Client: The target is an actinomycete deazaflavin-dependent oxidoreductase of the nitroreductase family: MLRRALRAPVRLYRRDLGWLLGHRFLYLVHRGRDSGRLRETVLEVVRYRPDTGEVVVVSGWGTRSQWYRNITSSPAVEVRVGRQHYRHPRQRVLDESETADLLAGYVRKHPHVARALARTTGWPLLTPEGRAELARRLPAVSFTPRDHVGSA

The starting design is a 68-residue minibinder: MTLDEKVERFIDEVRRRGFKSPERRERLRDHILLYIYRVQGNEDLGHEEADRDLGDHLDELAEEVRRQ

Modelled complex:
Amino acid sequence: MLRRALRAPVRLYRRDLGWLLGHRFLYLVHRGRDSGRLRETVLEVVRYRPDTGEVVVVSGWGTRSQWYRNITSSPAVEVRVGRQHYRHPRQRVLDESETADLLAGYVRKHPHVARALARTTGWPLLTPEGRAELARRLPAVSFTPRDHVGSA
Amino acid sequence: MTLDEKVERFIDEVRRRGFKSPERRERLRDHILLYIYRVQGNEDLGHEEADRDLGDHLDELAEEVRRQ
């Protein structure tokens, strides 16, 4: 049984209303590394590429995030984004250079949200030097469907 | 009302009346975003303030949907 999941955003996906969140968020099913139990987490999509279906998320608590630790122990069971379900997606941890570029793209695309996020978290997201520092501490993970979505 | 109950109420209004405004959808996404970052990775700690803030915003959106 999943306990202490992020109920509000998870509930939207469980009720098939996750598409309201578009490609700004994804729903991740991951297996607890100690318990073996399935867990559900909703994460912000930092980059979405429609031609491949690639979605990229960032672990906001670095390597200590439970979802990150779980998927590095046992790969993600499922990702839902928009109206799509990626069962057992391919996953890859981005390197620091890729992560810094990712964060820069995010700030360009969502400048007001990025500003609000920097205030809320205290992250030095708004400067290139700050983003380079964040990229050293915050893992980014790419998910891609095993069935390529570009043929649809 | 708990956050869970407010979410279910919001879902009921959306299903009944639709949720087509791009502006309202974006506001929902913004509130979800701030909630996620306040509670992410911190499952063992209380999230009462975050729950209250999100719940208040969901109530506001549900009322706007009800009046549309």

What does the site look like?

Consultant: Binder helix 1 lies along target A8, L12 and L17, beside the positively charged R11 and R15. Helix 2 covers hydrophobic target residues P9, L21 and F25 and reaches E44 and W61. All structures and outcomes here are computed predictions, not measurements. Each variant is compared with the template, the best design so far, and substitutions are always in the binder.

Client: D4 forms salt bridges with target R7 and R11, I11 touches target L12, R15 and L17, and I32 meets target P9, L21 and F25. Would a D4V, I11K, I32V variant be preferred?

Consultant: No, the template is predicted to bind far better. The variant has no reliable placement. Putting a charged lysine among leucines is a plausible cause, though the substitutions aren't separated.

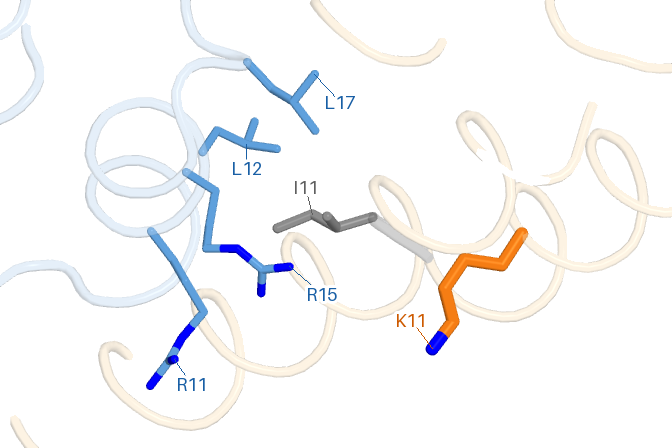
I11K laid onto the template's pose near target L12, R15 and L17, with the old side chain gray, the new orange and target residues blue. Only one of the repeated predictions is pictured each time, with dashes for its possible hydrogen bonds; some don't hold up in repeat predictions, and the text doesn't count them.

Client: V14 grazes target L20, while Y37 hydrogen-bonds to target E44 and touches L117 and W123. What's the verdict on V14W and Y37W with I32V?

Consultant: Strongly unfavourable, with much weaker predicted binding. No convincing complex emerges. Tryptophan lacks tyrosine's hydroxyl, and two bulkier side chains may crowd the interface.

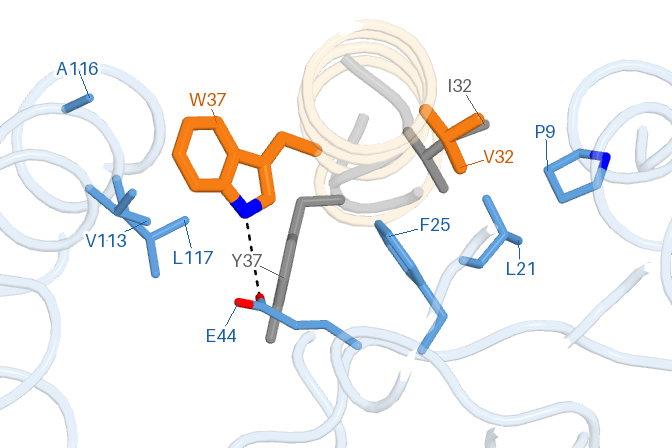
Y37W and I32V with target P9, F25, E44 and L117.

Client: L33 rests against target F25 and E44, V39 brushes target L6, and D53 has no steady contact. Do L33D, V39R and D53F hurt binding?

Consultant: Yes, they are expected to hurt badly, leaving the binder's position uncertain. Aspartate beside target E44 could bring charge repulsion.

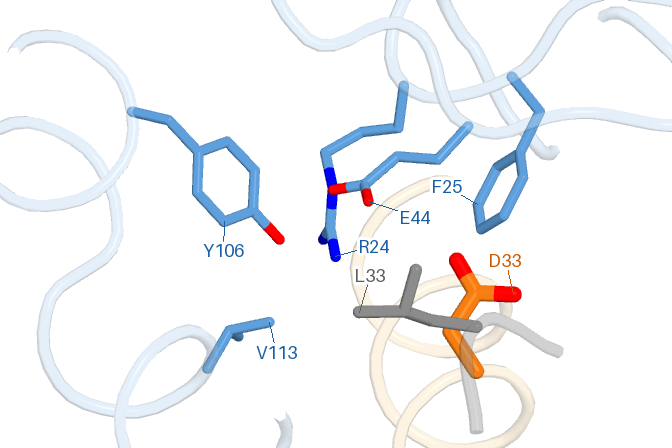
L33D laid onto the template's pose near target R24, F25 and E44.

Client: With D4H alone, replacing the partner of target R7 and R11, is binding tightened or loosened?

Consultant: Seemingly neither, as modelled. Histidine leans on target R11 without either salt bridge, suggesting those bridges are dispensable.

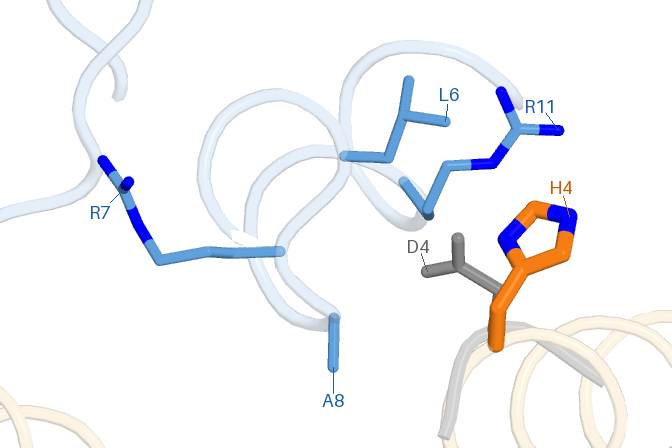
D4H with target R7, A8 and R11.

Client: L33 meets target F25 and E44, and Y35 lies against target P9. Would L33H with Y35D be preferred?

Consultant: No, predicted binding is far better for the template. The variant finds no dependable fit, perhaps because both substitutions put more polar groups against hydrophobic surface.

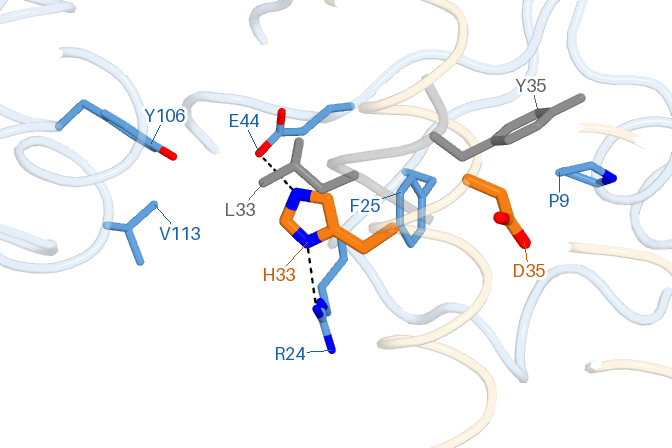
L33H and Y35D with target P9, F25 and E44.

Client: What's the verdict on D4W and L54V? D4 pairs with target R7 and R11, and L54 only skims target A8.

Consultant: Unfavourable, with much weaker computed binding, although tryptophan touches target L6, R7, A8 and R11. The contacts don't explain the loss, and either substitution could be responsible.

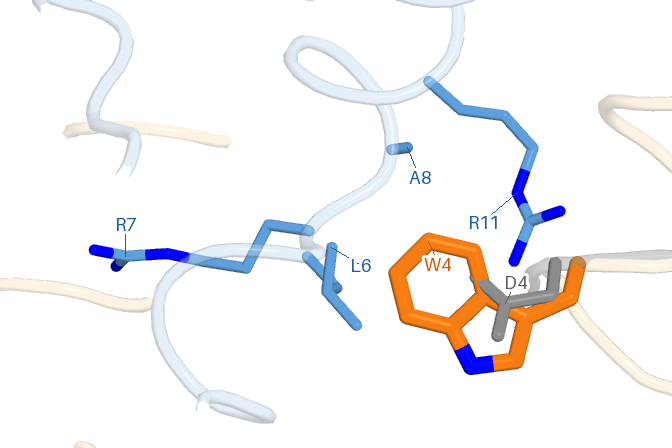
D4W with target L6, R7, A8 and R11.

Client: V7 sits against target A8 and R11. Does V7L hurt binding?

Consultant: No, predicted binding is essentially unchanged. Leucine also reaches target L12, so there seems to be room for it but little to gain.

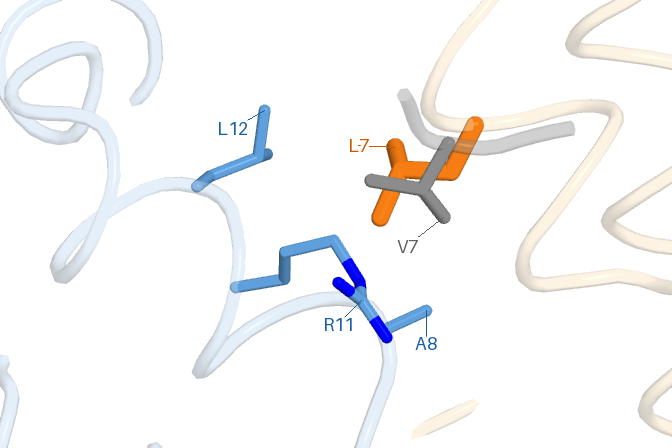
V7L with target A8, R11 and L12.

Client: Binder R15 hydrogen-bonds to the backbone of target R15, despite their like charges. Binder R29 bonds to target L20's backbone and touches L21, R24 and F25. With R15E and R29N, is binding tightened or loosened?

Consultant: Loosened, by the look of the prediction. Glutamate gains a salt bridge to target R15, but both backbone bonds disappear, as does binder E26's bridge to target R24. Those losses may outweigh the better charge match.

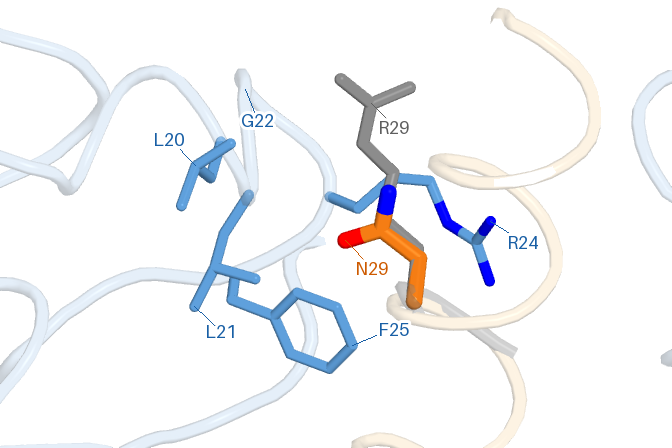
R29N with target L20, L21, R24 and F25.

Client: L3 touches target A8, and E8 forms salt bridges with target R11 and R15. Would L3F with E8N be preferred?

Consultant: Yes, it is predicted to bind better and becomes the template. Phenylalanine stays on target A8, while asparagine and binder D4's backbone hydrogen-bond to target R11. Either the broader ring or the new bonds could account for the gain.

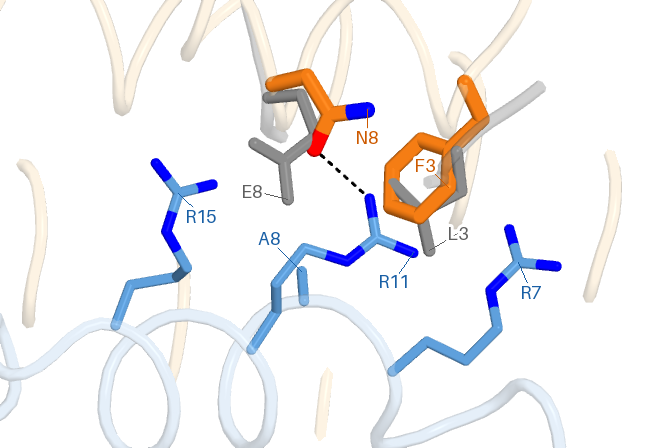
E8N and L3F with target A8, R11 and R15.

Client: What's the verdict on V7L in this template, where valine still meets target A8 and R11?

Consultant: Neutral, with predicted binding unchanged. Leucine keeps both partners, though some neighbouring contacts lapse, including binder F10's with target L12. Valine stays.

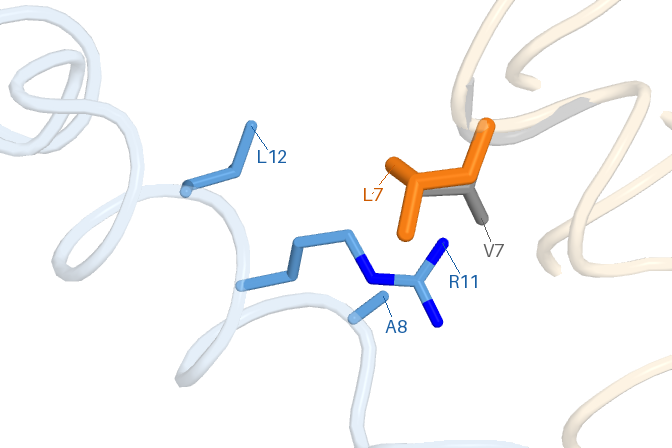
V7L beside target A8, R11 and L12.

Client: L33 contacts target F25 and E44, Y35 touches target P9 and bonds to A5's backbone, and L54 grazes target A8. Do L33I, Y35I and L54F hurt?

Consultant: Yes, severely in the prediction, with no trustworthy binding arrangement. Hydrophobicity alone seems insufficient; side-chain shape or the tyrosine's hydrogen bond may matter.

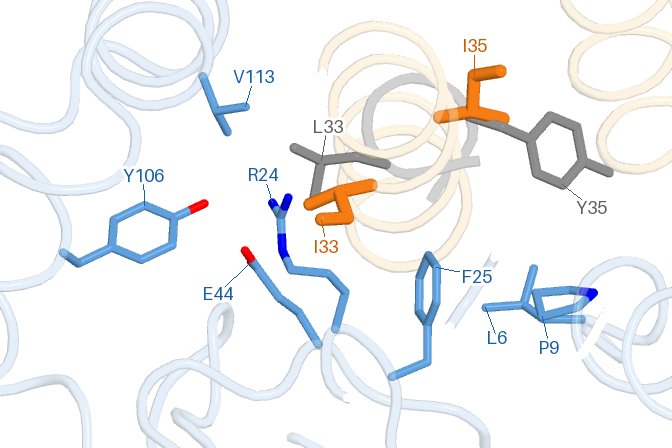
L33I and Y35I with target P9, F25 and E44.

Client: With L33A alone, shortening the side chain against target F25 and E44, is binding tightened or loosened?

Consultant: Tightened, as modelled, so L33A joins the template. Alanine retains target F25, binder D30 gains target V113, and binder L34 gains target A116 and L117, though a few contacts elsewhere go. A small nonpolar residue may let helix 2 settle closer to that target helix.

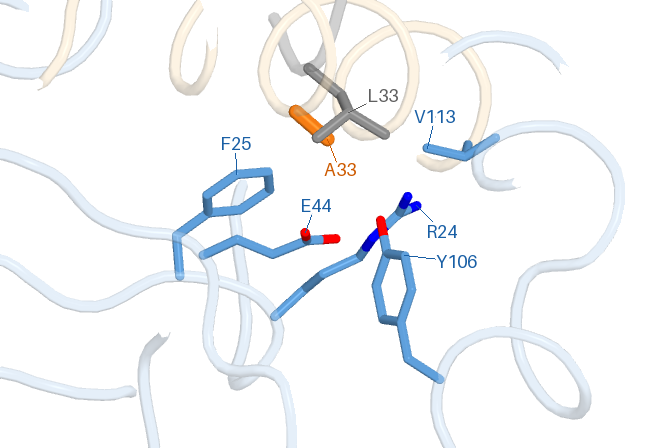
L33A with target F25, E44 and V113.

Client: R29 bonds to target L20's backbone and touches L21, R24 and F25. D30 pairs with target R24 and meets V113, while H57 has no steady partner. Would R29Y, D30L and H57V be preferred?

Consultant: Yes, computed binding improves, and all three carry forward. Tyrosine preserves arginine's contacts, leucine keeps target V113, and binder F10 and V14 gain hydrophobic contacts. Removing a positive charge beside target R24 may help, but no substitution can be credited alone.

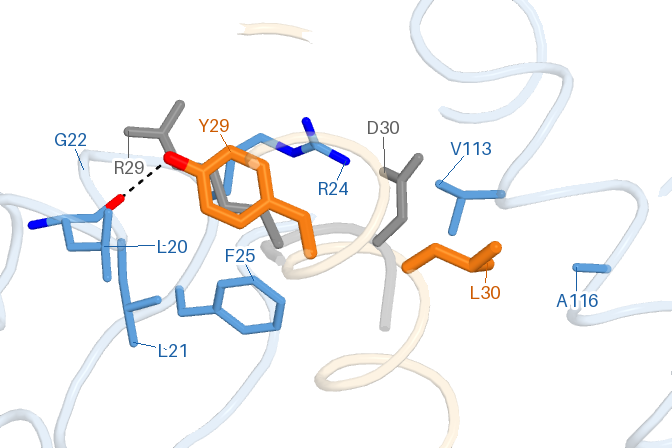
R29Y and D30L with target L20, R24, F25 and V113.

Client: V14 nestles against target L17 and W19, and loop residue G41 just reaches target W61. What's the verdict on V14I with G41T?

Consultant: Very unfavourable for predicted binding. Threonine adds packing and a backbone hydrogen bond with target W61, but isoleucine only skims target L17 and L20, and other contacts vanish. Extra bulk or a stiffer loop may unseat the helices.

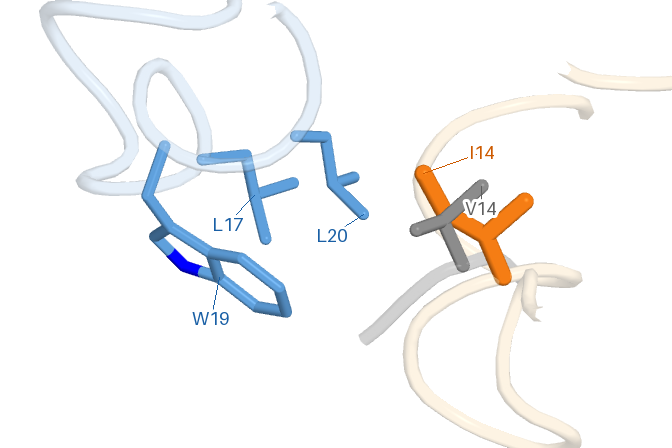
V14I with target L17, W19 and L20.

Client: V39 touches target R7. Q40 lies against target W61 and hydrogen-bonds to S65, W67 and G60's backbone. Do V39Y and Q40F hurt?

Consultant: Yes, expected binding falls sharply. Tyrosine finds no steady partner, and phenylalanine merely brushes target V42 and W61. Its ring cannot replace glutamine's hydrogen bonds, which probably contributes.

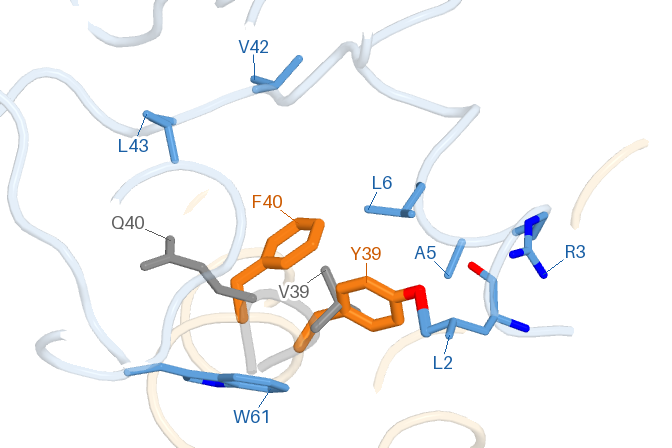
Q40F and V39Y with target L6, V42, L43 and W61.

Client: N8 bonds to target R11, and Q40 holds that same network. With N8Y and Q40T, is binding tightened or loosened?

Consultant: Greatly loosened, going by the prediction, and the binder shifts. Tyrosine bonds to target R15 instead, while threonine hardly reaches target T41 and W61. Though polar, it may be too short to stand in for glutamine.

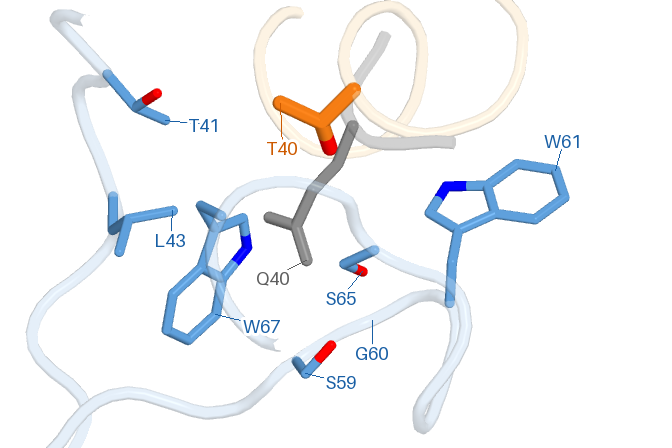
Q40T with target G60, W61, S65 and W67.

Client: R25 bonds to target L20's backbone, L28 rests on that same leucine, and I32 meets target P9 and F25. Would R25A, L28A and I32F be preferred?

Consultant: No, the template's modelled binding is far better, and the variant cannot be placed with confidence. The alanines may release target L20, while phenylalanine may overfill isoleucine's space.

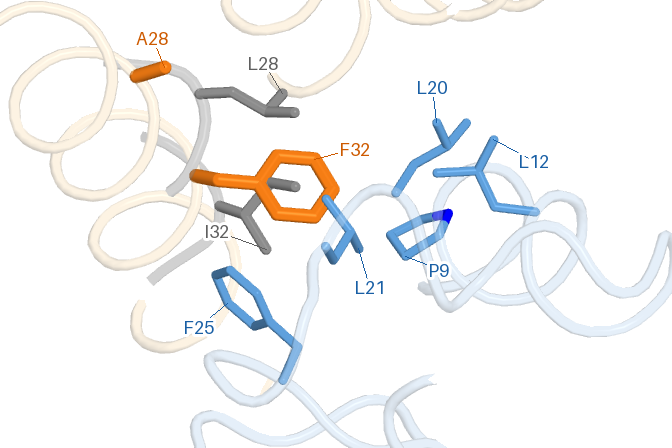
I32F and L28A with target P9, L20 and F25.

Client: Loop residue D44 forms a salt bridge with target R39. What's the verdict on D44W?

Consultant: Unfavourable, with weaker predicted binding. Tryptophan makes no lasting target contact, and as the only substitution it suggests that the salt bridge is useful.

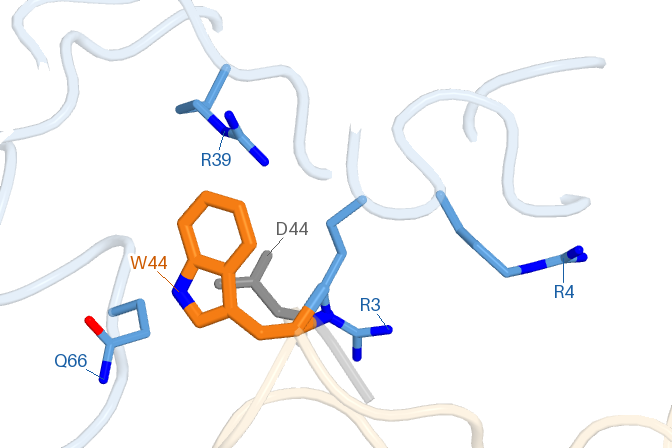
D44W with target R4, R39 and Q66.

Client: Which design comes out best overall?

Consultant: The one carrying L3F, E8N, R29Y, D30L, L33A and H57V. It is predicted to bind far better than the start, with a confidently modelled interface: MTFDEKVNRFIDEVRRRGFKSPERRERLYLHIALYIYRVQGNEDLGHEEADRDLGDVLDELAEEVRRQ

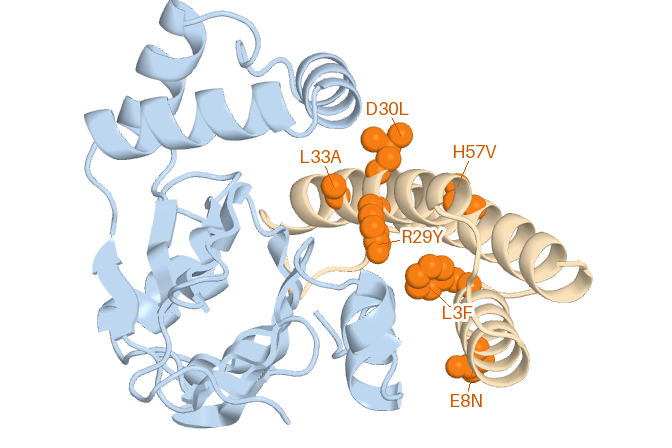
The whole final complex, with the target pale blue, the binder pale orange and side chains that differ from the start as orange spheres.

Client: So what does this target want from a binder?

Consultant: The predictions favour a closely fitted hydrophobic face with polar contacts at its edges. On binder helix 1, F10, I11 and V14 cover target L12, L17, W19 and L20, and F3 with N8 suits target A8 and R11. Binder position 4 tolerates histidine, and position 7 leucine.

On helix 2, they favour Y29, I32 and a small A33 around target F25, with L30 and L34 against target V113 and L117. Only alanine's benefit is shown in isolation. The polar contacts to preserve are binder Y37 with target E44, binder Q40's long amide side chain with target G60, S65 and W67, and binder D44's acid with target R39.

They disfavour variants that put charge against hydrophobic patches, add bulk at binder positions 14 or 32, or give up hydrogen bonds to the target's backbone, although those warnings all rest on combined substitutions.